# Exploring an antibody interface with a Panacea domain protein

The starting design is an antibody Fv that sits against a largely helical patch of a bacterial antitoxin SocA-like Panacea domain-containing protein. Every structure and binding outcome here is a prediction, with no experimental measurement behind it.

Target: MALSKYEYSMELLAAMACKTIAEQKKIPQIKAFDSFIKSKTANMLFDERTAFWCNGPDYIADEYNREMESRVR

Starting design: VH: EVQLVQSGAEVKKPGASVKVSCKASGYTFTDFAIHWVRQAPGQGLEWIGGIYPINSFKFYRRKFQGRVTMTADTSTSTVYMELSSLRSEDTAVYYCARNSDDNYSFEYWGQGTLVTVSS VL: DVQVTQSPSSLSASVGDRVTITCRSSESTSDSEEVELLSWYLHKPGKAPQLLIYEASNLASGVPDRFSGSGSGTDFTLTISSLQPEDFATYYCQQYQFLGVTFGQGTKVEIK

Predicted structure:
């Protein structure tokens, strides 16, 4: 098995968050994921120590959107 | 210019493992996923999986789940693909590939690595 | 299971011929508008695949304009308007899905 239980859970959560982002932005999910994977929000999600994954995918999507809005300014 | 340079040909026995490397240059290594594609003799192209080096996020075709492991070394800008429990049908040329700058087609390819699995 | 099927599997043609190759996604993917990420490649023995068409209809850099792509949804076509000696090769379509890639089985174009 190539993925741990933790890694599998993070994959699913990231996928769900990116589905929300993709629906909001009206873009393919892969394009949303490609942008998300490079974000600080993704770094927090994949850092086991943060327990950021305890938040639901909509919260993660909101944090990502907040991050992207702050870059525009 | 973007270049992907792979390790040399390998001959392996059934049940062994093989680890193929793909060294990237000419771009920011952590900005793009690297994919692996193979072609067995007389067969078509077959996608194996990919990895995002920025955080080692991996995704594999279901067929290979449990036998393939992809890793990335950002200090050397190198991706590795390891395939275990080798069978004769794993004999193939293995390619690494990177998508285009602004779309998801595979514009850049390594030169290919022949892996032969024989008794 | 998403499958991508090319037609024909092989064909024989002469220099100057118009060649048409089709690519179809399985019916399970025809319900998704996300099938739009489709590419075409040329592959010759001993060489890496070469990108010809991206996003169904866009010509890749350095590719001659005798190559064109069309289609949408589940049905896509690669056309070579006037076959040249260097075009005898195997052609593959490729569909991107979220965290997945599927190649067609290939179409071998041989000299008649």
């Amino acid at each position: 098995m190539a993925l741990s239980k933790y890694e599998y859970s993070m994959e699913l959560l990231a996928a769900m968050a990116c589905k929300t982002i993709a629906e909001q932005k009206k873009i393919p999910q892969i394009k949303a994921f490609d942008s998300f994977i490079k974000s600080k929000t993704a770094n927090m999600l994949f850092d086991e120590r943060t327990a950021f994954w305890c938040n639901g995918p909509d919260y993660i999507a909101d944090e990502y959107n907040r991050e992207m809005e702050s870059r525009v300014r | 210019e973007v270049q992907l340079v792979q390790s040399g040909a390998e001959v392996k026995k059934p049940g062994a493992s093989v680890k193929v490397s793909c060294k990237a240059s000419g771009y920011t290594f952590t900005d793009f996923a690297i994919h692996w594609v193979r072609q067995a003799p007389g067969q078509g192209l077959e996608w194996i999986g990919g990895i995002y080096p920025i955080n080692s996020f991996k995704f594999y075709r279901r067929k290979f789940q449990g036998r393939v492991t992809m890793t990335a070394d950002t200090s050397t800008s190198t991706v590795y693909m390891e395939l275990s429990s080798l069978r004769s049908e794993d004999t193939a040329v293995y390619y690494c590939a990177r998508n285009s700058d602004d779309n998801y087609s595979f514009e850049y390819w390594g030169q290919g690595t022949l892996v032969t699995v024989s008794s | 299971d998403v499958q991508v099927t090319q037609s024909p599997s092989s064909l024989s043609a002469s220099v100057g011929d118009r060649v048409t190759i089709t690519c179809r996604s399985s019916e399970s993917t025809s319900d998704s508008e996300e099938v739009e990420l489709l590419s075409w490649y040329l592959h010759k023995p001993g060489k890496a695949p070469q990108l010809l068409i991206y996003e169904a209809s866009n010509l890749a850099s350095g590719v001659p304009d005798r190559f064109s792509g069309s289609g949408s949804g589940t049905d896509f076509t690669l056309t070579i308007s006037s076959l040249q000696p260097e075009d005898f090769a195997t052609y593959y379509c490729q569909q991107y899905q979220f965290l997945g890639v599927t190649f067609g089985q290939g179409t071998k174009v041989e000299i008649k």

Numbering is sequential along each chain rather than following an antibody scheme. Binder residues carry VH or VL, and all others belong to the target.

In CDR-H2, VH Tyr52, VH Asn55 and VH Phe57 together cover the hydrophobic Phe33, Ile37 and Phe46. VH Tyr104 in CDR-H3 hydrogen-bonds to Asp34, while CDR-L3 lies against Ile30 and Phe33. Each variant is made from the best design so far, called the parent.

## 1. VH N55Y, Y104P, E107T and VL L37G

VH Asn55 touches Ile37 and Phe46 and hydrogen-bonds to the Ile37 backbone. VH Tyr104 meets Ile30, Lys31 and Asp34, VL Leu37 grazes Ile30, and VH Glu107 has no lasting contact.

Basically, these mutations push predicted binding sharply downward. No reliable pose emerges. Proline's inability to replace the tyrosine's ring and hydrogen bond is one plausible cause.

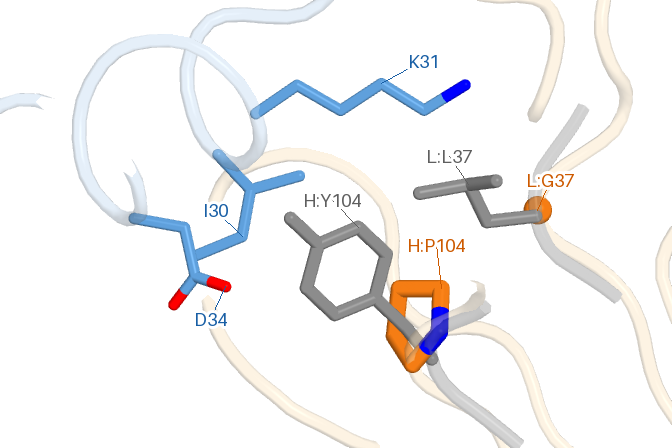
VH Y104P and VL L37G on the parent's pose near Ile30, Lys31 and Asp34, with old side chains gray, new ones orange and target residues blue. Each close-up shows one of several predicted models, with close polar atoms joined by dashes; the description keeps to bonds found in a majority of the models.

## 2. VH F57Y and VL D31E

VH Phe57 rests against Glu11, Phe33, Ile37 and Phe46, while VL Asp31 has no regular target partner.

What the pair does is boost predicted binding, and this variant becomes the parent. VH Tyr57 keeps the same neighbours, and VH Tyr52 gains packing against Asp34. A hydroxyl-bearing ring may suit a hydrophobic patch bordered by Glu11, though neither mutation is tested alone.

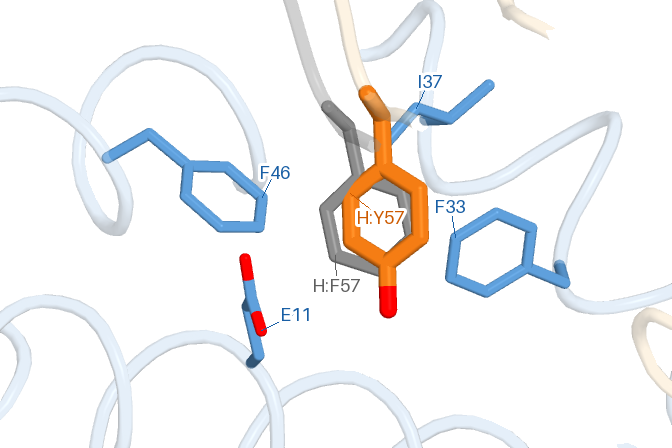
VH F57Y beside Glu11, Phe33, Ile37 and Phe46.

## 3. VL F98T

VL Phe98 nestles among Ala15, Gln29, Ile30 and Phe33.

With VL F98T, modelled binding comes out weaker than for the parent. Threonine reaches only Phe33, and the CDR-H2 contacts rearrange. The small side chain probably cannot cover the surface that the ring buries.

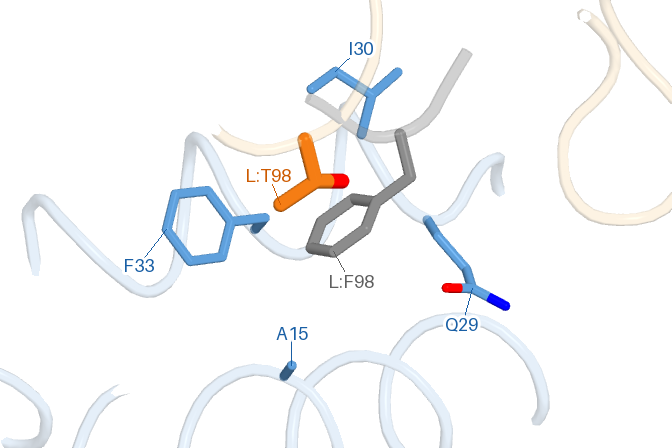
VL F98T among Ala15, Gln29, Ile30 and Phe33.

## 4. VH Y52H, Y57N, Y104W and VL E33Q

The three tyrosines span Glu11, Ile30, Lys31, Phe33, Ile37 and Phe46, and both VH Tyr52 and VH Tyr104 hydrogen-bond to Asp34. VL Glu33 makes no persistent contact.

Owing to these mutations, the modelled complex weakens greatly. Its pose is uncertain, but reshaping so much aromatic surface at once probably spoils the fit.

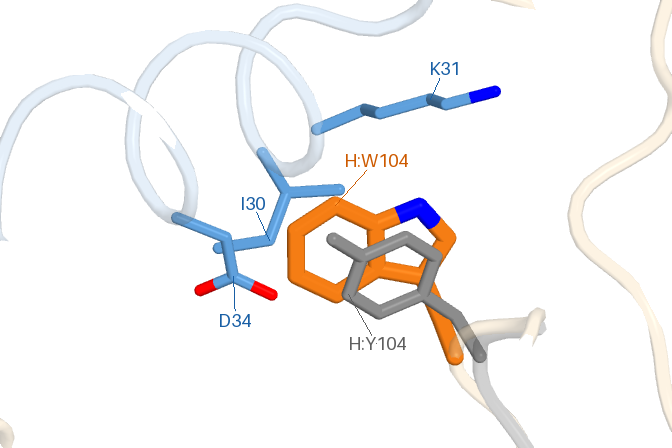
VH Y104W on the parent's pose, near Ile30, Lys31 and Asp34.

## 5. VL E34G

VL Glu34, in CDR-L1, only brushes Lys26.

VL E34G leaves the antibody an about equally good binder in the prediction, so the parent stays. Glycine makes no lasting contact, suggesting that the glancing one contributes little.

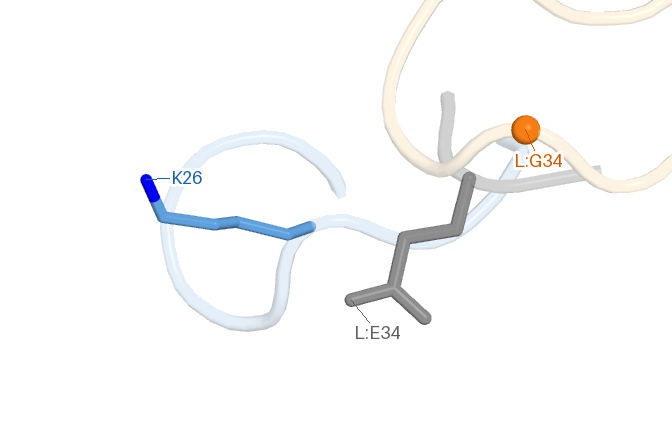
VL E34G near Lys26.

## 6. VH Y57H and VL Y96F

VH Tyr57 lies against Glu11, Phe33, Ile37 and Phe46, and VL Tyr96 in CDR-L3 touches Ile30.

Should both mutations be made, recognition of the target is expected to deteriorate severely. No dependable pose results. The smaller, more polar histidine may cover the hydrophobic patch poorly, although the two effects are not separated.

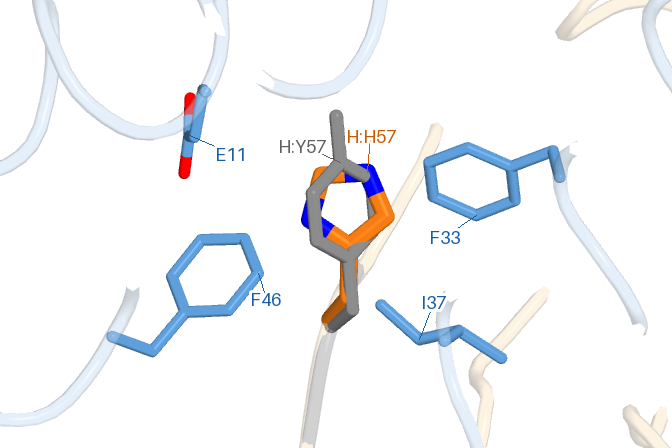
VH Y57H on the parent's pose, with Glu11, Phe33, Ile37 and Phe46.

## 7. VH N99G, N103G, E107L and VL E34G

None of the three CDR-H3 residues consistently touches the target, and VL Glu34 skims Lys26.

This set pushes computed binding steeply downward. VH Gly103 grazes Ile30 and Asp34, and VL Glu33 meets Lys26, but VH Tyr104 loses both its packing and its hydrogen bond with Asp34. Some of the replaced residues may therefore help hold that tyrosine in place.

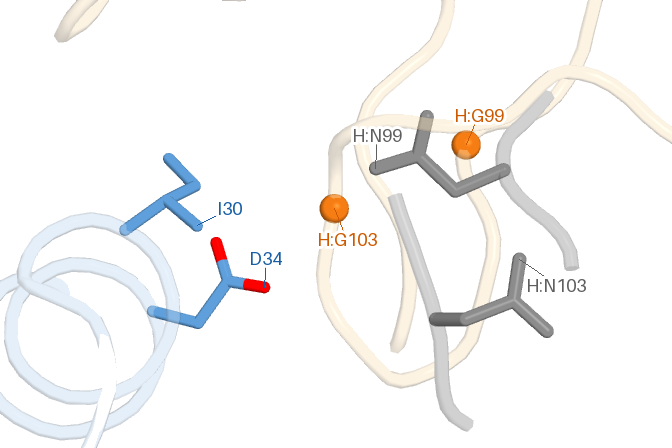
VH N103G and N99G with Ile30 and Asp34, the parent laid onto the variant's pose.

## 8. VH Y104R and VL L99V

VH Tyr104 lies along Ile30 and Lys31 and bonds to Asp34, while VL Leu99 touches Phe33.

What these mutations do is greatly reduce predicted binding. The antibody cannot be placed reliably. Arginine could in principle pair with Asp34, but it lacks the ring and might be repelled by Lys31. The shorter valine may also cost packing.

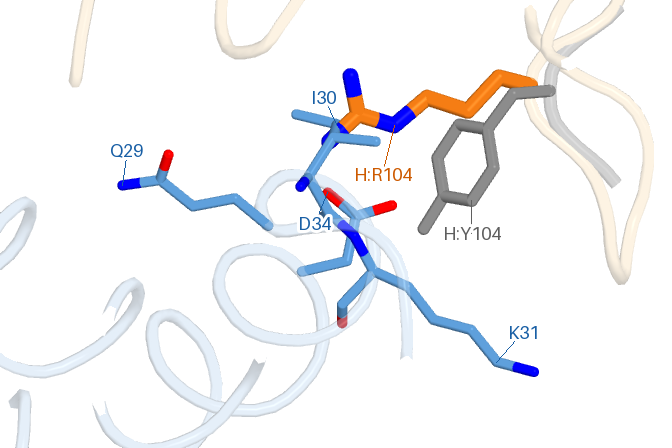
VH Y104R on the parent's pose, near Gln29, Ile30, Lys31 and Asp34.

## 9. VH S105G

VH Ser105 follows VH Tyr104 in CDR-H3 and has no stable target contact.

With VH S105G, predicted binding comes out stronger than for the parent, and the mutation is carried forward. Glycine also stays off the target, though a salt bridge appears between VL Glu33 and Lys26. Extra backbone freedom may help the loop settle, but local contacts do not explain the gain.

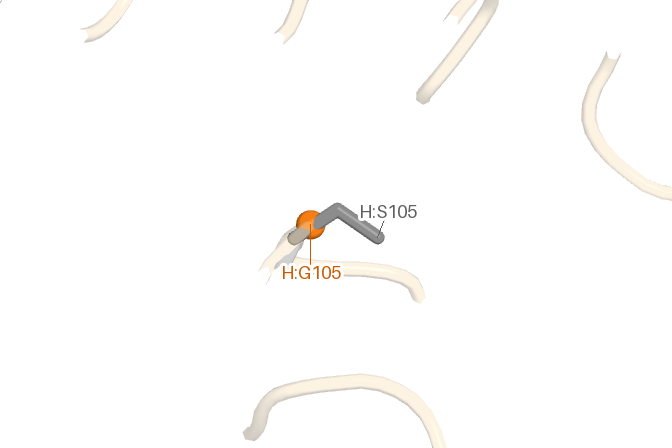
VH S105G, with no target residue close enough to draw.

## 10. VH Y104D and VL E34G

VH Tyr104 still engages Ile30, Lys31 and Asp34, and VL Glu34 now rests on Pro28.

Owing to this pair, the predicted complex weakens drastically. VH Asp104 puts a negative charge beside Asp34, VL Gly34 loses Pro28, and the Lys26 salt bridge disappears. Since VL E34G alone changes little in an earlier parent, repulsion and the missing ring are the likelier causes.

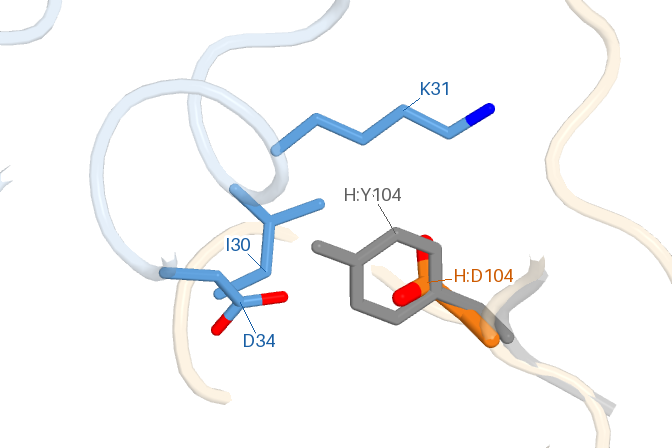
VH Y104D beside Ile30, Lys31 and Asp34.

## 11. VH N103G

VH Asn103 precedes VH Tyr104 and has no steady partner on the target.

VH N103G leaves the antibody with about the same expected affinity, and the parent is kept. Glycine adds no contact. The Lys26 salt bridge is lost, which suggests that it matters little.

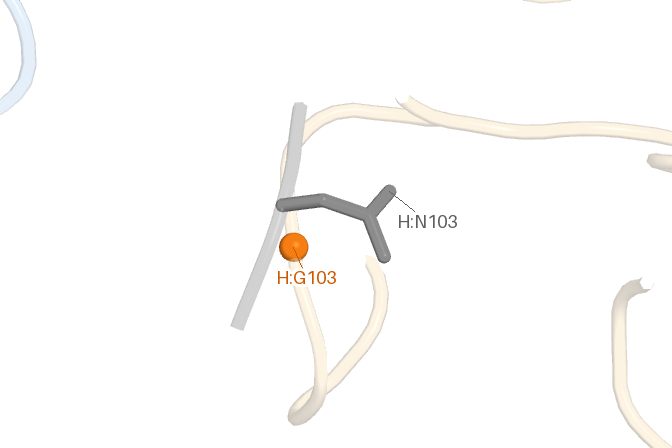
VH N103G, with no target residue within drawing range.

## 12. VH N55R, N103G and VL V35I, Y96F

In the parent, VH Asn55 touches Ile37, VL Val35 touches Pro28, and VL Tyr96 touches Ile30. VH Asn103 has no lasting contact.

Should these mutations be made, recognition is predicted to improve, so all four enter the parent. VH Arg55 extends across Ile37, Asn43 and Phe46, and VL Ile35 reaches Lys31 as well as Pro28. VL Phe96 lets go of Ile30, the Lys26 salt bridge goes, and VH Tyr104 keeps its hydrogen bond to Asp34 without packing there.

The longer side chains plausibly bury more surface, though no single mutation can be credited. Tolerance of VL Y96F here also points toward VH Y57H as the trouble in variant 6.

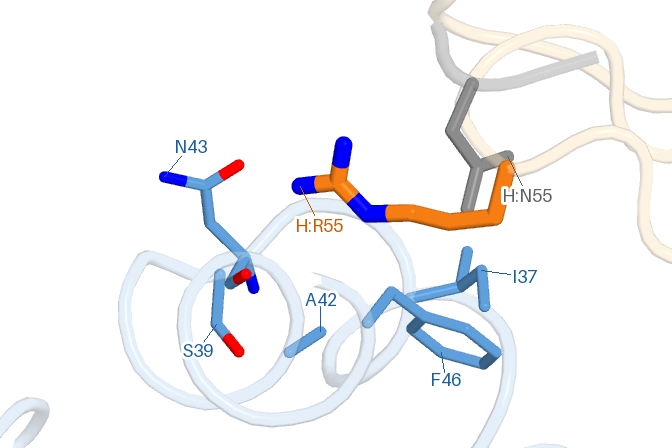
VH N55R near Ile37, Ser39, Ala42, Asn43 and Phe46.

## 13. VH T30Y, Y104F and VL E34D, L37Y

VH Thr30 grazes Lys38, VL Glu34 grazes Lys26, and VL Leu37 sits on Pro28. VH Tyr104 covers Ile30 and Lys31 and bonds to Asp34.

Basically, the combination pushes modelled binding far downward. VH Phe104 contacts the same residues but cannot form the hydrogen bond, and VL Tyr37 adds Lys31. The pose shifts, gaining contacts at Ile30 and Lys25 while CDR-H2 loses packing at Lys38 and Asn43. The missing hydroxyl or the added bulk could be responsible.

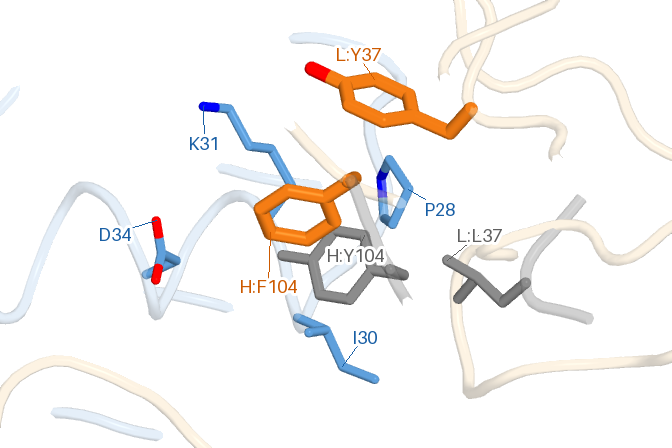
VH Y104F and VL L37Y with Pro28, Ile30, Lys31 and Asp34.

## 14. VH Y52G, I54M, R55K and VL I35L

VH Tyr52 meets Phe33, Asp34 and Ile37, and VH Ile54 meets Ile37 and Lys38. VH Arg55 covers Ile37, Asn43 and Phe46, while VL Ile35 touches Pro28 and Lys31.

What this set does is cut predicted binding severely, leaving no trustworthy pose. Three of the swaps are fairly conservative, so losing the ring and hydrogen bond of VH Tyr52 is the leading suspect.

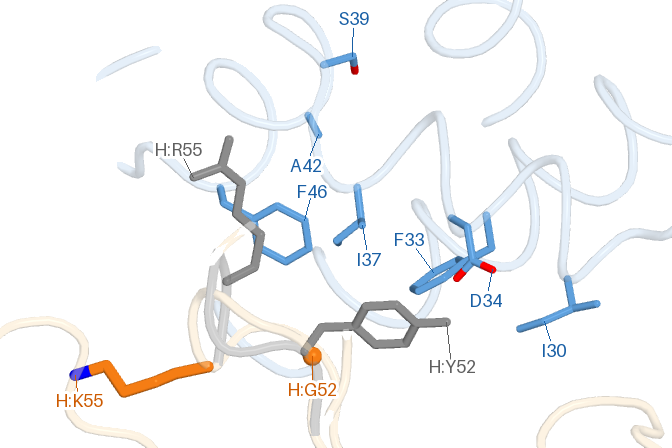
VH R55K and Y52G on the parent's pose, with target residues including Phe33, Asp34, Ile37 and Phe46.

## 15. VH S56H, Y57K and VL S32E, F98Y

VH Tyr57 contacts Glu11, Phe33, Ile37 and Phe46, while VH Ser56 has no regular partner. VL Ser32 touches Ile27, and VL Phe98 sits among Ala15, Gln29, Ile30 and Phe33.

With these mutations, computed binding comes out much weaker than for the parent. The pose shifts, VL Glu32 leaves Ile27, and VL Tyr98 keeps its neighbours. VH Lys57 forms a salt bridge with Glu11 but gives up Ile37 and Phe46, probably a poor trade for the hydrophobic cover.

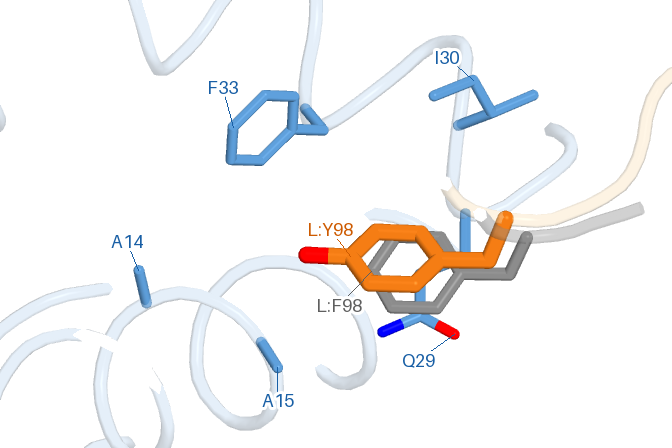
VL F98Y among Ala14, Ala15, Gln29, Ile30 and Phe33.

## What the target wants from a binder

The best design is variant 12, predicted to bind far better than the start. It carries VH N55R, F57Y, N103G and S105G, with VL D31E, V35I and Y96F.

Final design: VH: EVQLVQSGAEVKKPGASVKVSCKASGYTFTDFAIHWVRQAPGQGLEWIGGIYPIRSYKFYRRKFQGRVTMTADTSTSTVYMELSSLRSEDTAVYYCARNSDDGYGFEYWGQGTLVTVSS VL: DVQVTQSPSSLSASVGDRVTITCRSSESTSESEEIELLSWYLHKPGKAPQLLIYEASNLASGVPDRFSGSGSGTDFTLTISSLQPEDFATYYCQQFQFLGVTFGQGTKVEIK

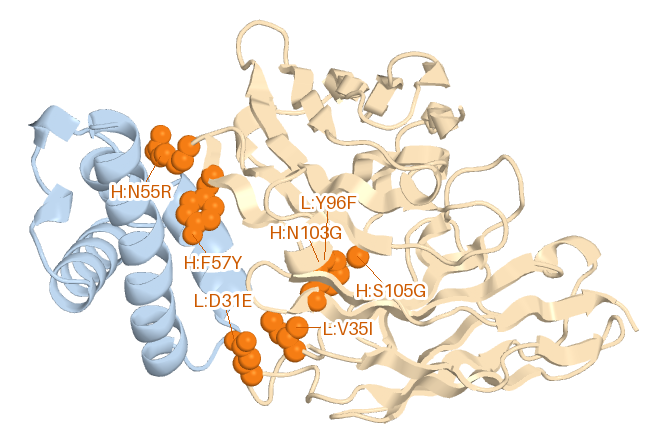
The final complex, with the target pale blue, the binder pale orange and side chains that differ from the start as orange spheres.

The predictions favor aromatic cover over Ile30, Phe33, Ile37 and Phe46, supplied by VH Tyr52, VH Tyr57, VH Tyr104 and VL Phe98. Tyrosine seems especially suited to VH 52 and VH 104, where it also hydrogen-bonds to Asp34. Every variant replacing either fares far worse, though always with other mutations present.

Around this core, the favored design has a long arginine at VH 55 and aliphatic side chains at VH 54, VL 35, VL 37 and VL 99. Glycine at VH 105 improves predicted binding on its own.

The predictions argue against shrinking the core rings, trading them for charged side chains, placing an acid beside Asp34, or changing several CDR-H3 residues around VH Tyr104 at once.